The target is Parkinson disease protein 7 (DJ-1), a protein associated with the cellular response to oxidative stress.

Target sequence: MASKRALVILAKGAEEMETVIPVDVMRRAGIKVTVAGLAGKDPVQCSRDVVICPDASLEDAKKEGPYDVVVLPGGNLGAQNLSESAAVKEILKEQENRKGLIAAICAGPTALLAHEIGFGSKVTTHPLAKDKMMNGGHYTYSENRVEKDGLILTSRGPGTSFEFALAIVEALNGKEVAAQVKAPLVLKD

Starting design, a helical minibinder of 66 residues: MRYTPEQYRRLVAYMARYFERRGSEGARIDRRILRRADAAGDYEYLDAFFDFNRDLPREAAREVLQ

Backbone model:
């Protein structure tokens, strides 16, 4: 009955579509979404120069945890910033320990590698992030547009953002809610 | 091709130094991939990689292409 809660971690260089589309779709599903700025509350310049204002700093958003899903957008620079953050490591480790959902898209899954999250999982990434993600042999690689292995949900890039978002909705709220959210989006079959 | 071979070399050198300074394992992997593509003259791959890292190659261009 209680609404599910999502944390979207927004870093400089994030991919705009992979940020905004999951936020939009999850909110249509009744999920309470917090867009948290990695570096604080200031506006974030994304990979194609769209500027997104976070809802809160990551520091403050963490205090309001835990969340039913933690979402990592891509953008190679954005993912690198996520990979180098001690705060992100802490959040991801806590989410993994509580068996909460972690969703990452495009280059975003490389932050899971950097923080040693979900080793042994079947994952996908942007094709250009495959070699990085597979460094050290810690994951099994999939070319599916969306891949879910237990509590690790991954997807490939901006063109899979709707599929990624609907998979999160399905995981949190079930297939019926995902179908209800999908219908008015007028997606190409 | 967006650049001359010499321009690609200069861009790659700047970006490789940036990744080295970041020091993370992911940055070291990106540096290795970048250097391999430059050595092979794989400019199609370099263009795709630059697009994947958009802000960094734009900064590099401002700094090293005159």
């Amino acid at each position: 009955m209680a609404s599910k809660r999502a944390l979207v971690i927004l870093a400089k260089g994030a991919e705009e579509m992979e940020t905004v589309i999951p936020v939009d779709v999850m909110r249509r599903a009744g999920i309470k979404v917090t867009v948290a700025g990695l570096a604080g509350k200031d506006p974030v310049q994304c990979s194609r120069d769209v500027v997104i204002c976070p809802d809160a700093s990551l520091e403050d958003a963490k205090k309001e945890g835990p969340y039913d899903v933690v979402v990592l957008p891509g953008g190679n620079l954005g993912a690198q910033n996520l990979s180098e953050s001690a705060a992100v490591k802490e959040i991801l480790k806590e989410q993994e320990n509580r068996k909460g959902l972690i969703a990452a898209i495009c280059a975003g899954p490389t932050a899971l590698l950097a923080h040693e999250i979900g080793f042994g999982s079947k994952v996908t990434t942007h094709p250009l992030a495959k070699d990085k993600m597979m460094n050290g042999g810690h994951y099994t690689y999939s070319e599916n547009r969306v891949e879910k292995d237990g509590l690790i949900l991954t997807s490939r890039g901006p063109g899979t953002s709707f599929e990624f978002a609907l998979a999160i909705v399905e995981a949190l709220n079930g297939k019926e809610v995902a179908a209800q959210v999908k219908a008015p989006l007028v997606l190409k079959d | 091709m967006r650049y001359t071979p010499e321009q690609y070399r200069r861009l790659v050198a700047y970006m490789a130094r940036y990744f080295e300074r970041r020091g993370s394992e992911g940055a070291r992997i990106d540096r290795r991939i970048l250097r391999r593509a430059d050595a092979a003259g794989d400019y199609e791959y370099l263009d795709a990689f630059f697009d994947f890292n958009r802000d960094l190659p734009r900064e590099a261009a401002r700094e090293v292409l005159q």

The site runs from a charged patch at target R48 and D49, past N76, H126 and L128, to the polar helix residues Q80, N81, E84 and K132. All structures and effects on binding are computational predictions, not measurements. Each mutant is built on, and compared with, the best design so far, called the reference. Mutations always refer to the binder.

## Mutant 1

If the binder undergoes Y18S and F52T, its complex with the target is predicted to form far less readily. The mutant cannot be placed reliably. Y18 only grazes target L77, whereas F52 lies against target N76, H126, L128 and A129. Threonine is probably too small to replace that ring, although Y18S may contribute.

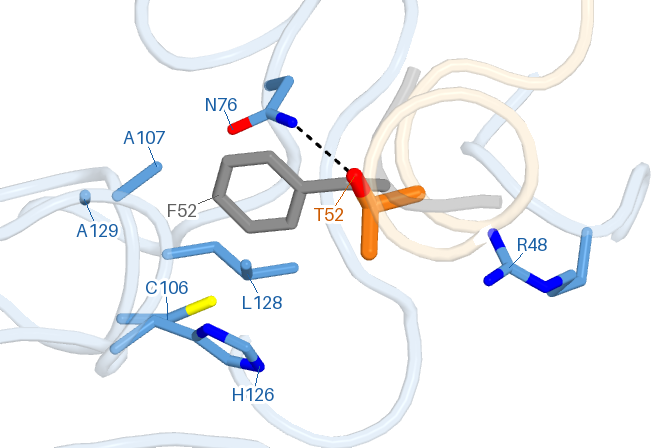
F52T near target N76, H126, L128 and A129, with the old side chain gray, the new one orange and target residues blue. Here and below, any dashes link polar atoms that lie close in one sampled model; the discussion ignores those that don't recur across predictions.

## Mutant 2

Against the reference, F19W with R58E is predicted to make a better binder. F19 has no persistent contact, while the larger tryptophan just reaches target N76 and L77. E58 gives up the arginine's salt bridge to target D49, and binder R22 loses its packing against target E84. These contacts do not readily explain the gain. Both mutations are kept.

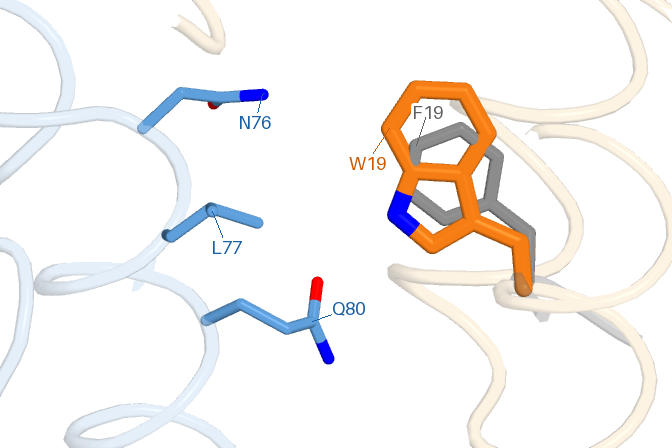
F19W near target N76, L77 and Q80.

## Mutant 3

The predicted effect of F52L and R54Q on binding is strongly negative. Leucine retains target N76 and L128 but loses A107, H126 and A129, suggesting that it underfills the phenylalanine's space. Q54 trades a salt bridge to target D49 and a hydrogen bond to the S47 backbone for one to the G13 backbone. Binder D51 also loses its salt bridge to target R48.

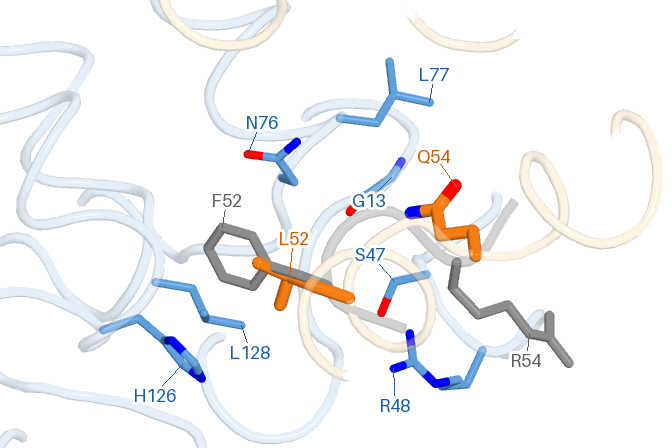
F52L and R54Q near target G13, S47, R48, N76, H126 and L128.

## Mutant 4

One would expect the A27V/R32F variant to bind much more weakly than the reference. No dependable binding mode emerges. A27 and R32 only brush target Q80 and N135, respectively, so lost contacts explain little. Both mutations add hydrophobic character beside polar target residues, and the branched valine may also disfavor the binder's second helix.

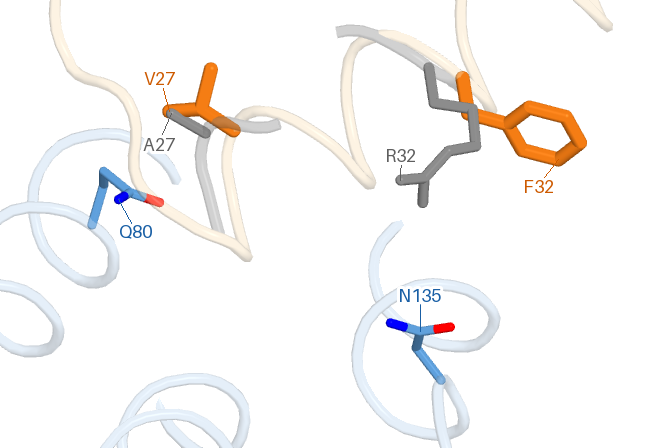
A27V and R32F near target Q80 and N135.

## Mutant 5

With D30S and L56F, the complex is predicted to form far less readily. The binder's position becomes uncertain. In the reference, D30 hydrogen-bonds to target N76 and forms a salt bridge with K132, a charge pairing that serine cannot supply. L56 lies at the fringe of target L77, where a bulkier ring could also be unfavorable.

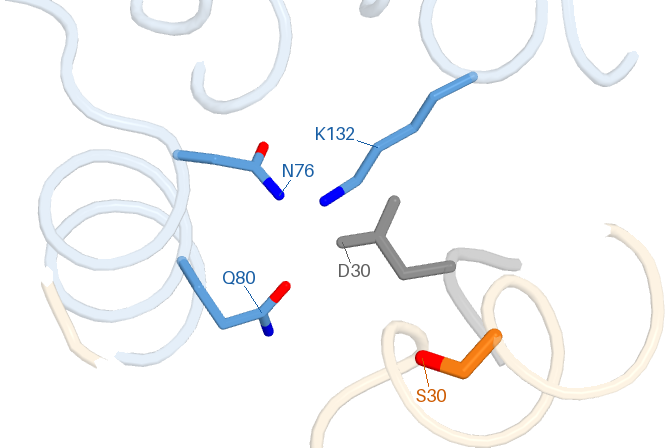
D30S, overlaid on the reference pose, near target N76, Q80 and K132.

## Mutant 6

D30L with R32K is predicted to leave a far poorer binder, again without a reliable placement. R32K preserves the charge of a residue that scarcely meets target N135. D30L is therefore the likelier cause, since leucine can neither accept a hydrogen bond from target N76 nor pair with K132.

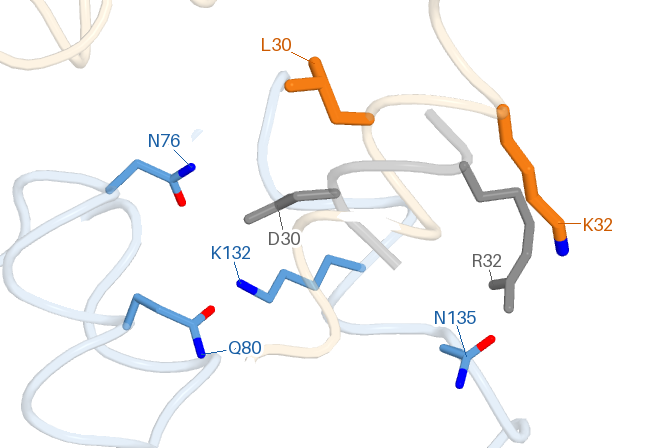
D30L and R32K, overlaid on the reference pose, near target N76, K132 and N135.

## Mutant 7

The computed effect of A39E and D55P on binding is positive. Position 39 has no lasting target contact in either form. D55 sits near the like-charged target D49, and proline, early in the fourth helix, removes that probable repulsion and rests against target Q45. Elsewhere, binder Y18 settles against target L77, and F52 gains a backbone-to-backbone hydrogen bond with target N76. Both mutations join the reference.

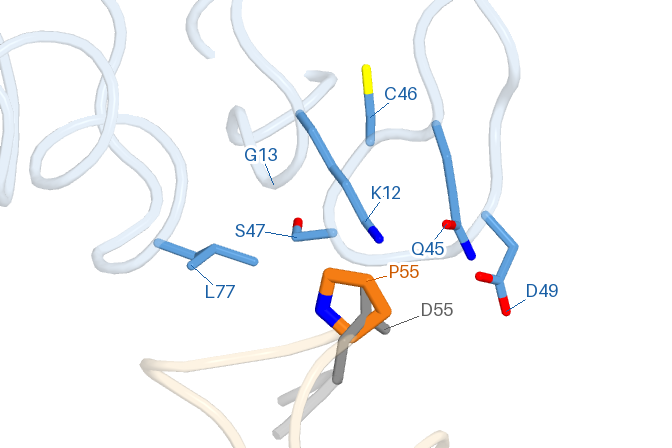
D55P near target Q45, S47 and D49.

## Mutant 8

The A27L/Y45L variant would be expected to bind more weakly than the reference. L27 makes fuller contact with target Q80 than alanine does, but L45 hardly reaches target L128, against which the tyrosine rests. Binder Y18 also loses target L77. The lost aromatic packing plausibly outweighs what the leucine at 27 adds.

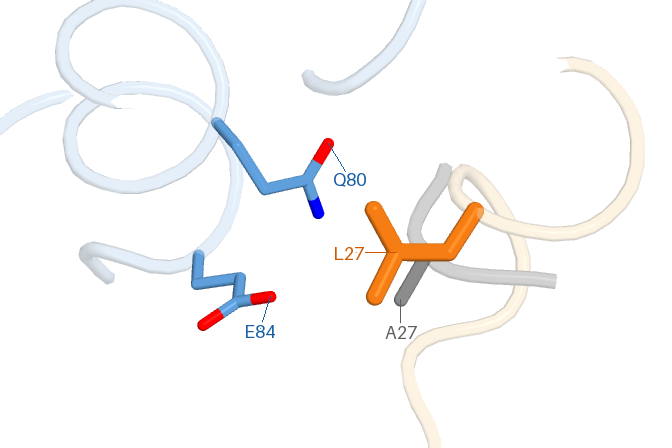
A27L near target Q80 and E84.

## Mutant 9

If the binder undergoes R22K and R54N, the modelled complex forms far less readily. K22 keeps the salt bridge to target E84 but loses the hydrogen bond to N81, perhaps because lysine lacks arginine's broad, multi-donor head group. N54 still meets target S47 but no longer R48. Removing the like-charge pairing with R48 is not enough to offset the losses.

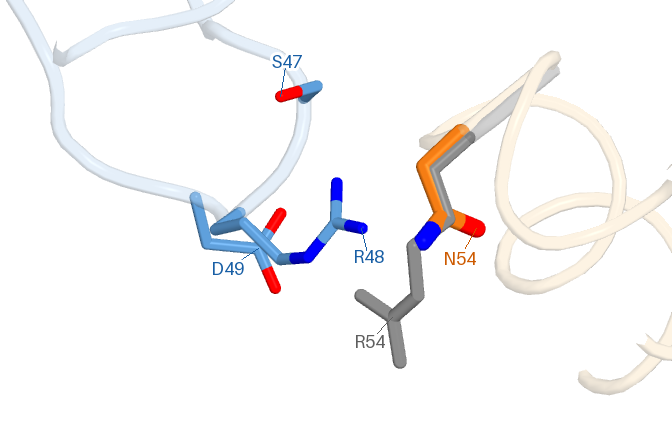
R54N near target S47, R48 and D49.

## Mutant 10

Against the reference, I29E with F52Y is predicted to give a far poorer binder. Its docking is unresolved. I29 offers a nonpolar surface to target K132 and N135, which glutamate would make charged. Tyrosine adds a hydroxyl to a ring already surrounded by target N76, A107, H126, L128 and A129, where room may be lacking.

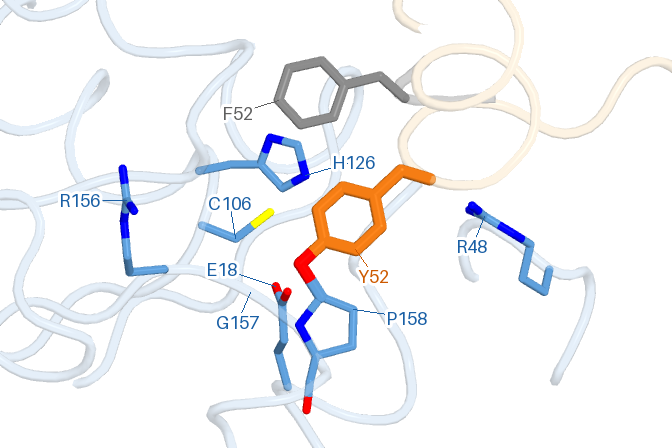
F52Y near target E18, R48, C106 and H126.

## Mutant 11

The modelled effect of R10K and R54G on binding is positive. Neither residue at position 10 engages the target consistently. R54, in a binder loop, lies against target S47 and the like-charged R48, whereas glycine only skims G13, S47, R48 and L77. Relief of repulsion may help, as may the backbone freedom that glycine offers over glutamine or asparagine. Both mutations are carried forward.

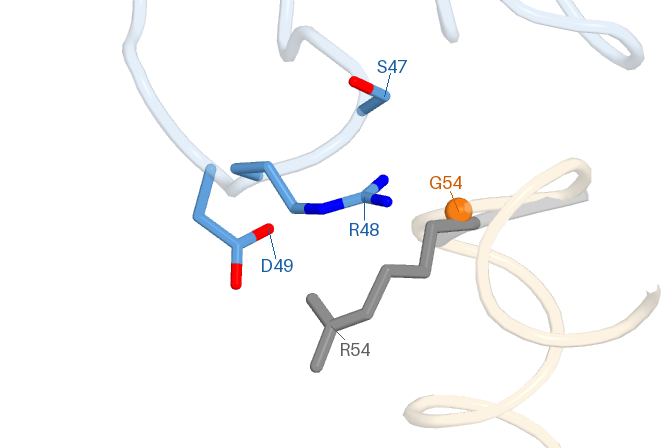
R54G near target S47, R48 and D49.

## Mutant 12

One would expect the I29Q/Y45F variant to bind about as tightly as the reference. Q29 keeps contact with target K132 but loses N135. F45 rests against target L128 as tyrosine does, suggesting that the ring matters more than the hydroxyl. The reference is unchanged.

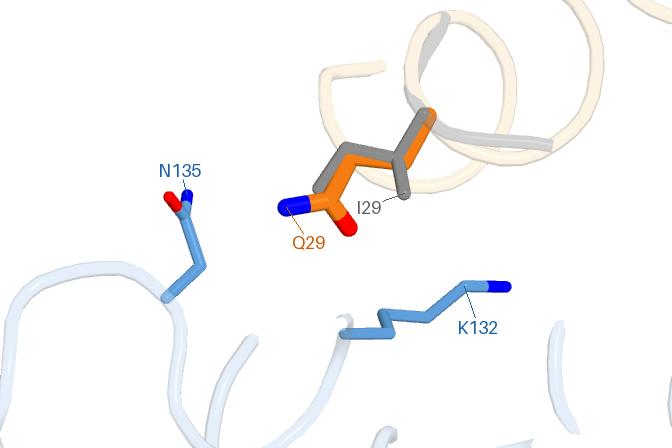
I29Q near target K132 and N135.

## Mutant 13

With G54R and L56V, the complex is predicted to form less readily. The restored arginine hydrogen-bonds to the target S47 backbone and pairs with D49, but again sits beside R48. V56 gains contact with target L77, while binder W19 loses L77 and Q80, and P55 loses Q45. The new contacts thus appear to come at the expense of the fit nearby.

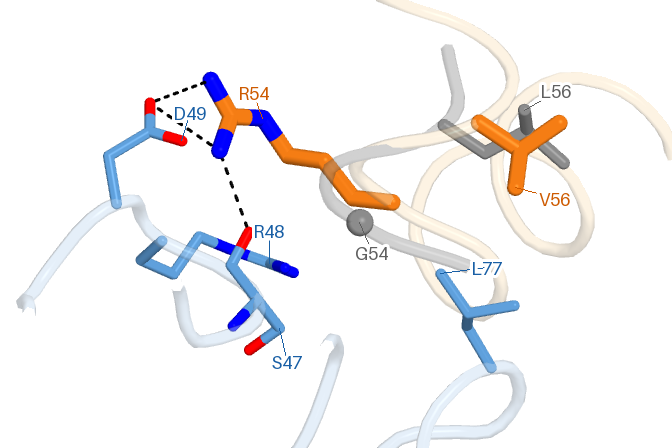
G54R and L56V near target S47, R48, D49 and L77.

## Mutant 14

E25Y with F52M is predicted to make a far poorer binder. No trustworthy arrangement is found. The mutations remove the glutamate that hydrogen-bonds to target N135 and the ring that spans target N76, A107, H126, L128 and A129. Flexible methionine may fill this space less well than flat, rigid phenylalanine.

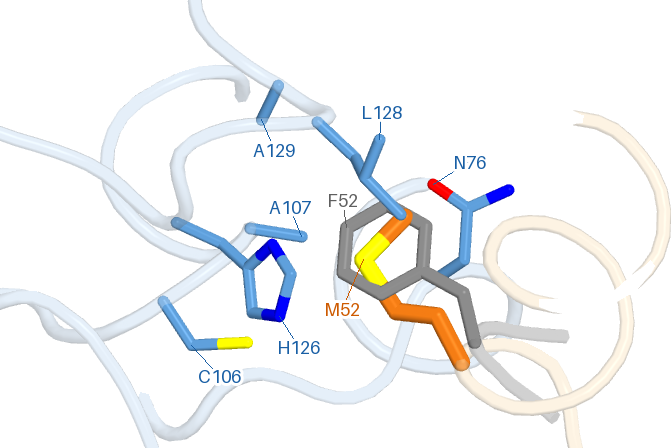
F52M near target N76, A107, H126, L128 and A129.

## Mutant 15

The predicted effect of D30F and F49K on binding is strongly negative. The mutant has no well-defined position on the target. F30 cannot reproduce the aspartate's polar bonds to target N76 and K132. Binder F49 contacts target N76 and L128 only marginally, but a lysine there might disturb the binder's own packing.

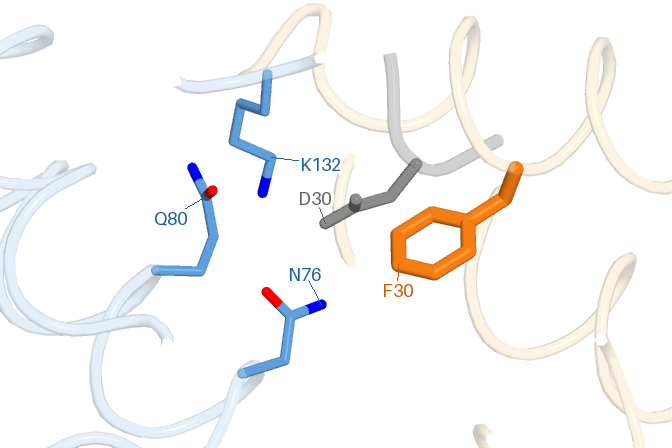
D30F, overlaid on the reference pose, near target N76, Q80 and K132.

## Final design and site preferences

The best design is mutant 11, carrying R10K, F19W, A39E, R54G, D55P and R58E. It has a confidently modelled interface and is predicted to bind far better than the starting design.

Final sequence: MRYTPEQYRKLVAYMARYWERRGSEGARIDRRILRRADEAGDYEYLDAFFDFNGPLPEEAAREVLQ

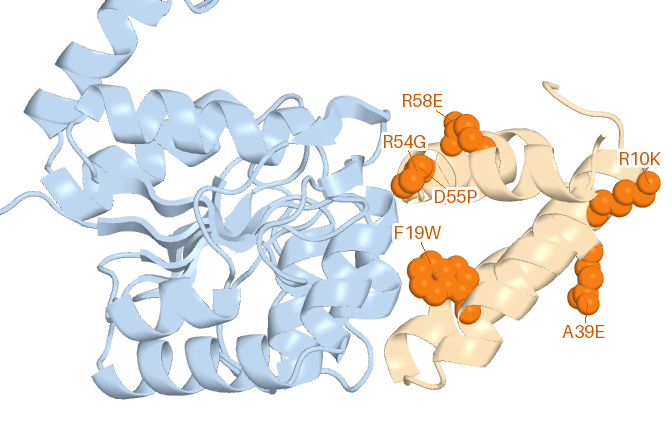
The final complex, with the target pale blue, the binder pale orange and side chains that differ from the start as orange spheres.

Because mutations come in pairs, individual preferences are inferred. The predictions favor phenylalanine at binder position 52, against target N76, A107, H126, L128 and A129, and aspartate at 30, linking target N76 and K132. Every mutant altering either fares far worse. They also favor arginine at 22 for target N81 and E84, and an aromatic ring at 45 for target L128, while position 29 appears to tolerate glutamine.

Around this core, binder Y18 and W19 cover target L77, and S24, E25, D51 and N53 hydrogen-bond to target Q80 and E84, N135, R48 and N76, respectively. Binder E59 pairs with target K12. Near target R48 and D49, the predictions favor compact, uncharged residues, glycine at 54 and proline at 55. They disfavor like charges facing this patch, and extra contacts gained at the cost of existing packing.